Side chains at the interface of a peroxiredoxin minibinder

The target is a peroxiredoxin from Chloroflexota: MTALQIGDPAPLIFGTTRNGEPYLEDPQGVRHILLLAFFKESCAASRRILPALERLHQAYRTDHWRLLGIGQDPPETLQEMARKFQISFPLIADRDFQTSRSYRLTHVPTLFLISPGGQIQRILIGFHREELEDLSRTLARSLSQEPQPITQAEDPPLQPA

The starting design is a helical minibinder of 63 residues: SEDRKLDLKEAIEELEAIARLAKRVIEYHEANKDEGKKAEKTFPFNTMVLIMKVMRTLRNYLN

Folding the sequences together gives this model.
Amino acid sequence: MTALQIGDPAPLIFGTTRNGEPYLEDPQGVRHILLLAFFKESCAASRRILPALERLHQAYRTDHWRLLGIGQDPPETLQEMARKFQISFPLIADRDFQTSRSYRLTHVPTLFLISPGGQIQRILIGFHREELEDLSRTLARSLSQEPQPITQAEDPPLQPA
Amino acid sequence: SEDRKLDLKEAIEELEAIARLAKRVIEYHEANKDEGKKAEKTFPFNTMVLIMKVMRTLRNYLN
């Protein structure tokens, strides 16, 4: 019952869309880069990371990757967060923490960068400015695009999960 | 948002991917059956998603 590590296959993703519809995805069947962001509305570090993730989503507009937010909140709370933070990437409510448990989460926010075919390449825990900027550079390099900054000067260098 | 006309080869490939997903869902259920009623609640939703994917593939082929 140990935490997932780099190189591990990414587990199935279950949940409910903001419209109340069931959601199921197998990262091992996905043919593009996938970034998963686990978060919770009541978590301050989660709220800080969402605007940076939206900037990341807007920076590299291509079909060669997808960002998916997985919230430990009801769908209606996710709708409110999407409006408040102007989130344009998909948000999935994690039904009874099933996906969070499969991913062996110890903290939120936690990010998983997943290669095409479903292998975990990177795990980021908490809000960590330098690691987020390095994630942006890594993604840009994989997409053959110019790296874009996603954090702001007023962000702390670290906000623990 | 994957509505488009499929030829037979494309439809078969999609159905094969859905079958692999179904196998993964079955493996997940077997691995978590000791979680009681939570595991039971997940299985009908996963089955519905799988059925909806099949229906979409068939619609896109027959259209």

The site lies mostly on target loops, where L12, F14, P22, Y23 and L24 offer hydrophobic surface, and D26, R95 and D96 offer charges. Every structure and binding outcome here comes from prediction, and none is measured. Target residues are marked as such below; the rest belong to the binder.

The first mutant carries N46W, in helix 2. N46 has no contacts to assign, because the starting design cannot be placed reliably on the target. Computed binding goes up sharply, and the edit is kept. W46 rests against target F14, P22, Y23 and L24, probably burying hydrophobic surface that a small, polar asparagine cannot.

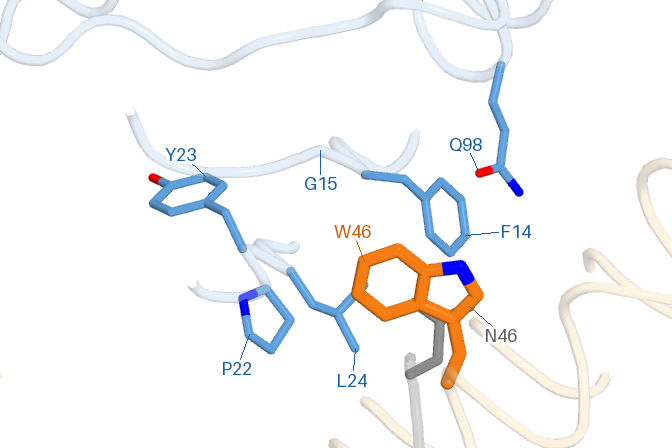
N46W beside target F14, P22, Y23 and L24, with the old side chain gray, the new one orange and target residues blue. Each close-up shows one of several predicted models, with close polar atoms joined by dashes; some don't hold up in repeat predictions, and the text doesn't count them.

Next come V25M, K38W and F45L. V25 touches target L24, K38 lies against the like-charged target R101, and F45 meets target P22. Computed binding goes far down from the best design so far. No dependable pose remains, so contacts cannot show which edit is responsible.

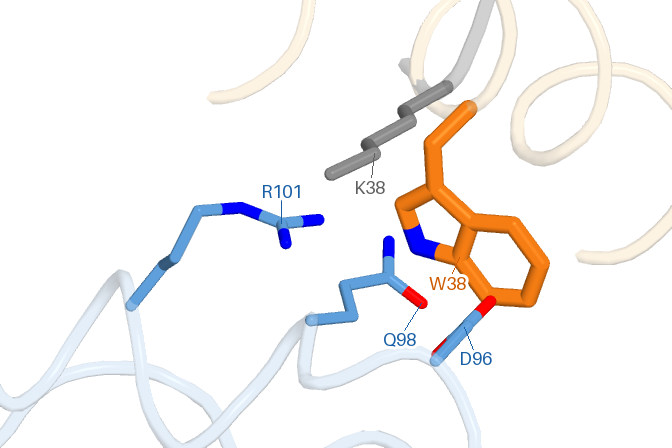
K38W, overlaid on the earlier design's pose, near target D96, Q98 and R101.

Another mutant combines L21H, W46Y and K53M. L21 touches target L24, K53 grazes it, and W46 covers the patch around target F14. Again computed binding goes down steeply, with no reliable placement. Added polarity at 21 or a smaller ring at 46 might be the cause.

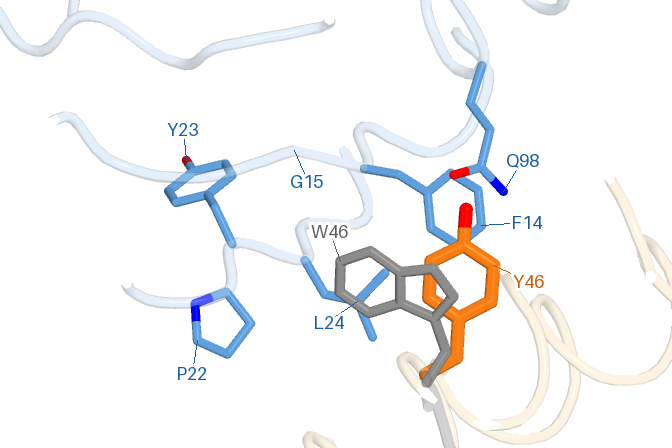
W46Y, overlaid on the earlier design's pose, near target F14, P22, Y23 and L24.

R24S replaces a helix 1 arginine that lies against target L12 and forms a salt bridge with target D26. Computed binding goes down. Serine still touches target L12 and hydrogen-bonds to target D26, which suggests that a short, neutral donor is a poor substitute for the charge pair.

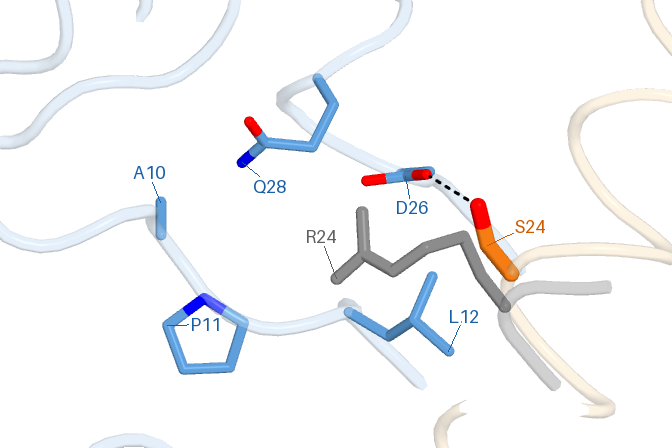
R24S beside target L12 and D26.

F45R puts arginine in place of a ring resting on target P22. The result is a large drop in computed binding. R45 finds no lasting partner, and K38 leaves target R101. Aromatic rings stack well on proline, and a flexible, charged chain probably cannot fill that role.

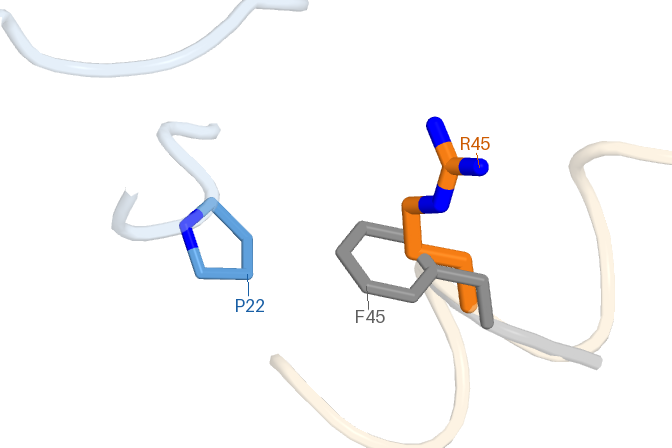
F45R beside target P22.

V49 also touches target P22, and V49T swaps one of its methyl groups for a hydroxyl. Computed binding goes down a long way. T49 contacts target L24 instead, and K38 again loses target R101. Since the shape hardly changes, polarity is the likely cost.

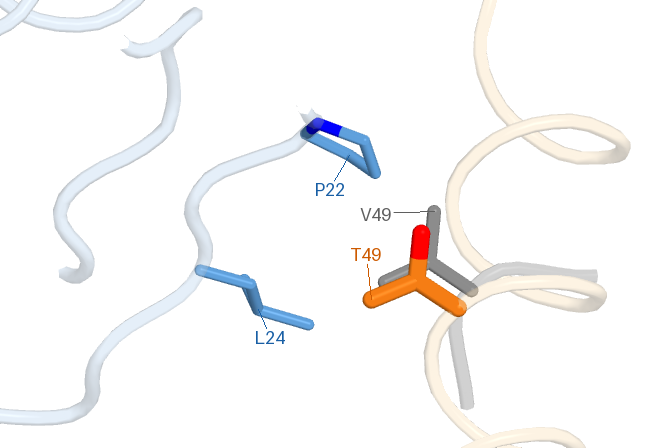
V49T beside target P22 and L24.

K53F changes a lysine that only brushes target L24. Computed binding stays about level, and the edit is not kept. The ring does settle against target L24, while K38 loses target R101, so a new contact need not bring a net gain.

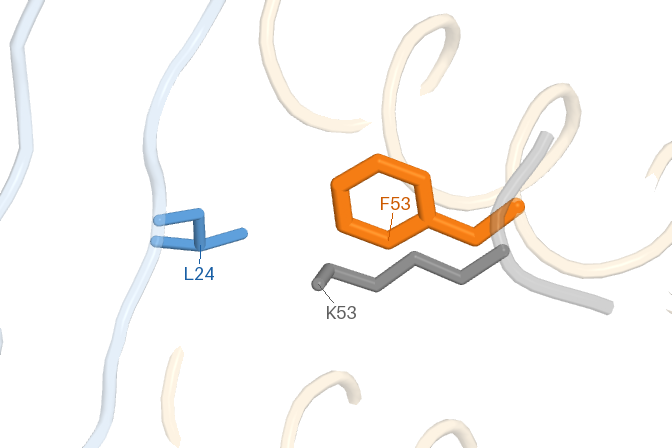
K53F beside target L24.

E10D, W46L and V49I arrive together. E10 has no stable contact, W46 spans target F14, P22, Y23 and L24, and V49 meets target P22. Computed binding goes up, making this the best design so far. L46 retains only target F14, but I49 reaches target P22 and L24. T42 gains target F14 and Q98, and K38 shifts from target R101 to target Q98. The smaller leucine may let helix 2 seat differently, though no edit is isolated.

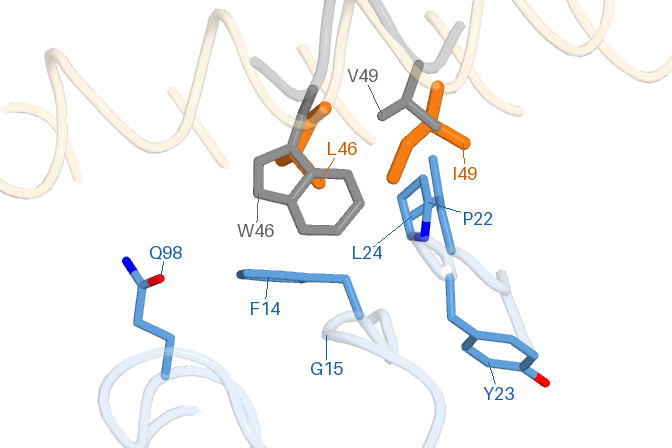
W46L and V49I among target F14, P22, Y23 and L24.

K41E and P44A alter a lysine that skims target R95 and a proline with no persistent target contact. Up goes computed binding, and both edits carry forward. Neither position gains contacts, but K38 now forms a salt bridge with target D96, and L46 reaches target L24. Removing proline may regularize helix 2, and reversing the charge may ease repulsion from target R95; either could contribute.

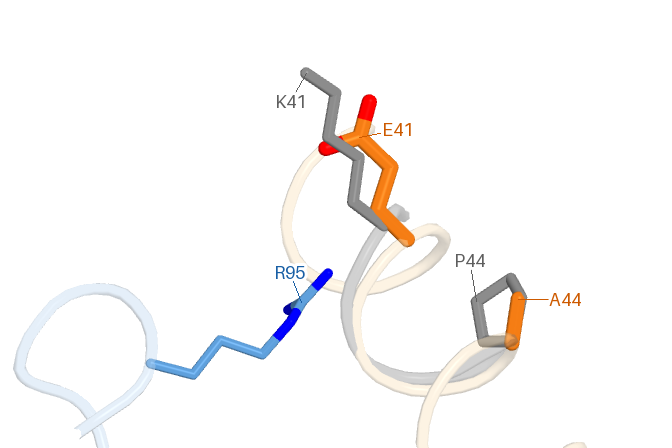
K41E and P44A near target R95.

R24M, K38R and E41Q change the salt-bridge partners of target D26 and D96, respectively, and the glutamate near target R95. Computed binding goes down heavily. M24 touches target D26 without pairing charges, and R38 sits near the positive target R101. T42 loses its hydrogen bond to target R95, and I49 leaves target Y23. The lost salt bridges plausibly explain much of this.

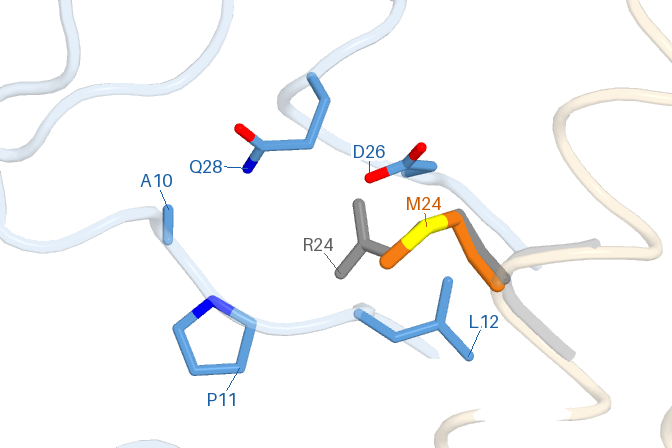
R24M beside target L12 and D26.

The next mutant has Y28F, E41R and K53L. Y28 lies on target L12 and F14, while E41 and K53 lightly touch target R95 and L24, respectively. Computed binding goes down. F28 keeps the same partners, R41 still grazes target R95, and L53 has no lasting contact. Charge repulsion or the missing hydroxyl could matter, but the contacts do not settle it.

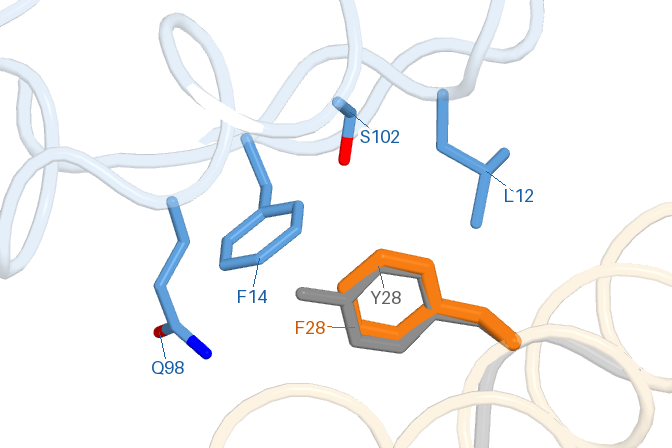
Y28F beside target L12, F14, Q98 and S102.

Y28I and L46F exchange the ring on target L12 and F14 for a branched chain, and the leucine on target F14 and L24 for a ring. This sends computed binding far down. F46 keeps its partners, but both I28 and T42 lose target F14, and L21 loses target D26. The fit around target F14 seems to depend on shape as well as hydrophobicity.

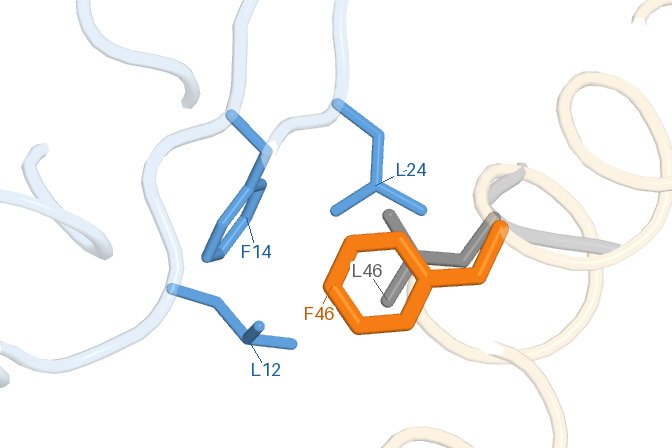
L46F beside target L12, F14 and L24.

L46T alone shortens the leucine that meets target F14 and L24. Computed binding goes down sharply. T46 reaches only target F14, and K38 loses its salt bridge, although V25 picks up target L24. Like the original asparagine, threonine is probably too small and polar here.

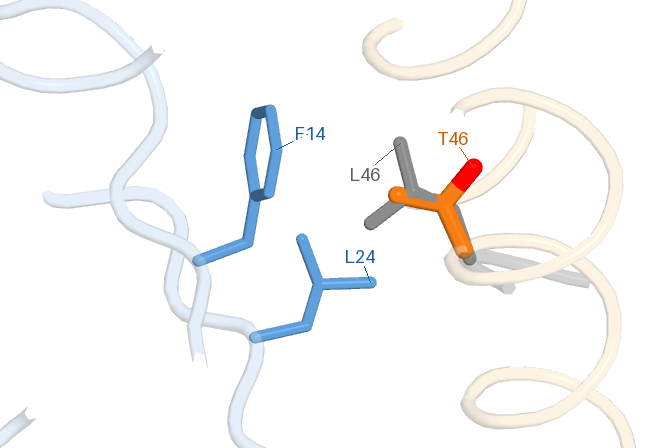
L46T beside target F14 and L24.

E41D trims the acid at the edge of target R95. Computed binding is essentially unchanged, and E41 stays. Aspartate makes the same glancing contact with the same charge, so length appears to matter little.

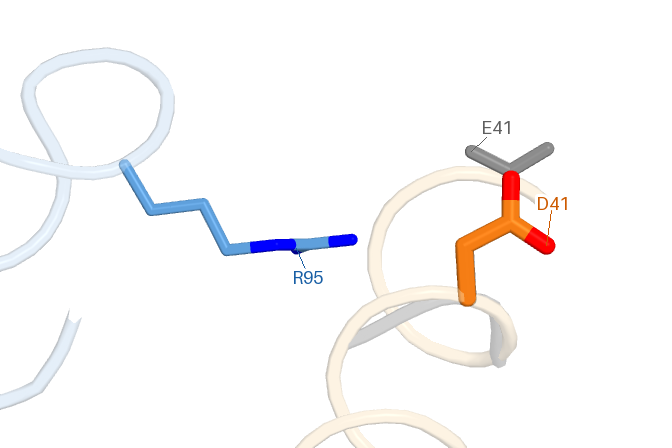
E41D near target R95.

L21F, E35T and F45H follow. L21 touches target L24 and D26, E35 brushes target Q98, and F45 now nestles among target F14, G15, P22 and R95. Computed binding goes down greatly, and the binder can no longer be placed with confidence. A more polar ring at 45 is a reasonable suspect, but the edits are confounded.

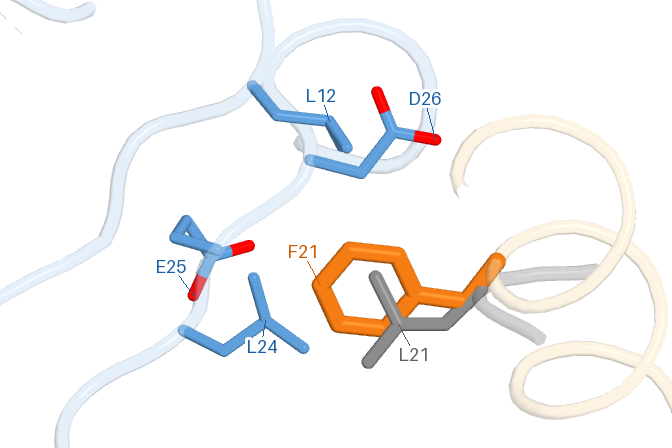
L21F near target L12, L24, E25 and D26.

R24K, L46W and K53M make up the next mutant. R24 lies on target L12 and pairs with target D26, L46 meets target F14 and L24, and K53 skims target L24. Computed binding goes down by a wide margin. K24 keeps the salt bridge and adds a hydrogen bond to target Q28, while W46 regains its broad footprint and hydrogen-bonds to target Q98. However, Y28 loses target L12, and T42 loses target F14 and its hydrogen bond to target R95. The tryptophan that helped at the start may be too bulky for the present fit, though the other edits could share the blame.

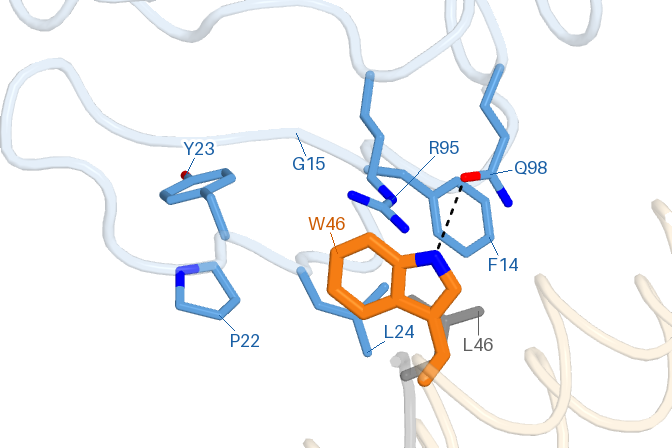
L46W among target F14, P22, Y23, L24 and Q98.

L21F is then made by itself, enlarging the side chain on target L24 and D26. Computed binding goes down. F21 adds target E25, but L46 loses target L24, as though the ring disturbs nearby packing. The larger drop when it accompanies E35T and F45H thus probably involves those edits.

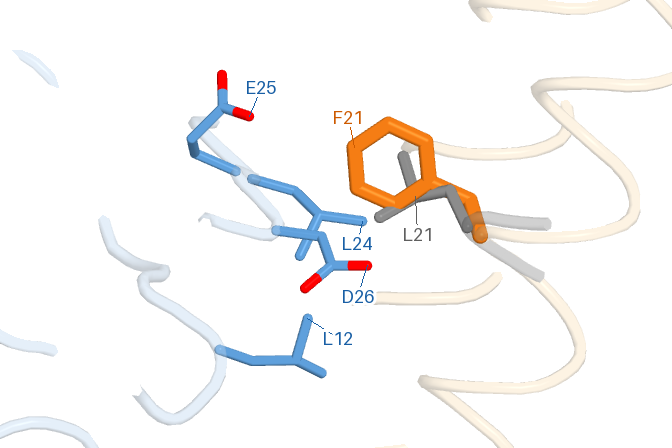
L21F beside target L24, E25 and D26.

D34S and E41D change an aspartate with no regular target partner and the glutamate that grazes target R95. Computed binding holds about steady, and neither edit is kept. The contacts at both positions stay as they were, consistent with their lying outside the core of the interface.

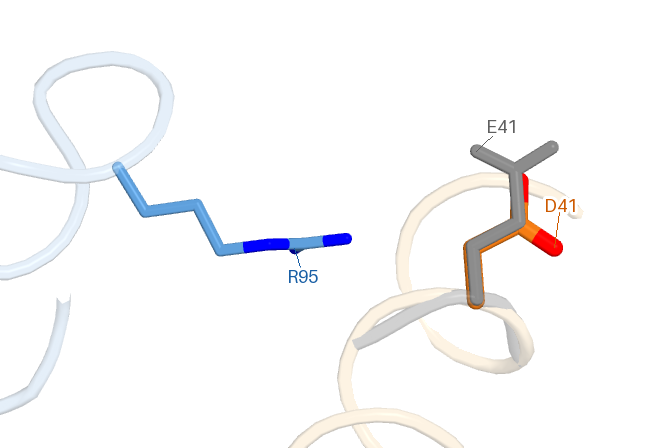
E41D near target R95.

Another mutant joins F45H, L50F and K53R. F45 sits among target F14, G15, P22 and R95, L50 rests on target L24, and K53 brushes that same leucine. Computed binding goes far down. F50 and R53 both lie against target L24, and R53 hydrogen-bonds to its backbone, but H45 keeps only target R95. T42 also loses its hydrogen bond to target R95, M48 leaves target P22, and I49 leaves target Y23. Every mutant lacking F45 fares much worse, which points to that ring as the likely main loss.

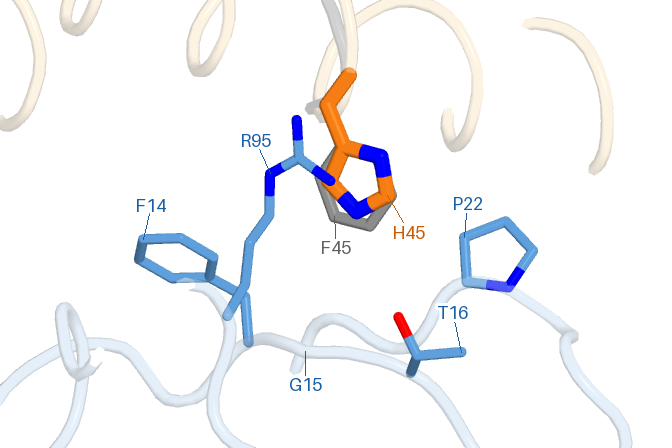
F45H among target F14, G15, P22 and R95.

The best design overall carries E10D, K41E, P44A, N46L and V49I. Its computed binding is far above that of the start, and its interface is predicted with confidence. Its sequence is: SEDRKLDLKDAIEELEAIARLAKRVIEYHEANKDEGKKAEETFAFLTMILIMKVMRTLRNYLN

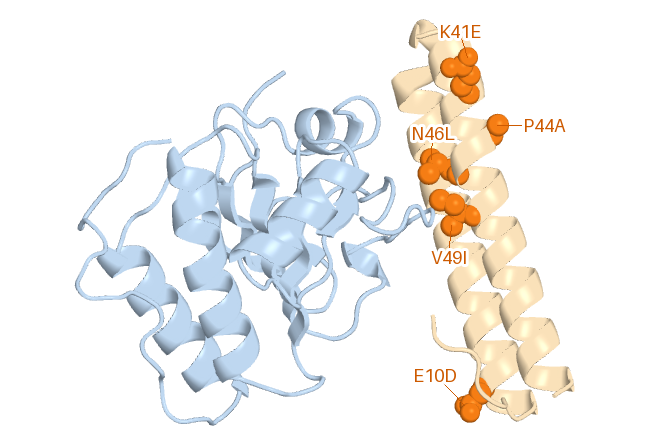
The whole final complex, with the target pale blue, the binder pale orange and side chains that differ from the start as orange spheres.

The predictions favor a hydrophobic face on helix 2 covering target F14, P22, Y23 and L24. Its center is phenylalanine at 45, leucine at 46 and isoleucine at 49, flanked by M48, L50 and M52. Helix 1 extends that face with leucine at 21 and an aromatic ring at 28, where tyrosine spans target L12 and F14.

Around the rim, they favor R24 paired with target D26, K38 paired with target D96, and T42 hydrogen-bonded to target R95 and Q98. Either acid serves at 41, alongside alanine instead of proline at 44. They disfavor polar side chains at 45, 46 or 49, loss of the salt bridges, and extra bulk at 21 or, once helix 2 is closely seated, probably at 46. Added contacts at the edge, as at 53, bring no predicted gain and do not make up for a disturbed center.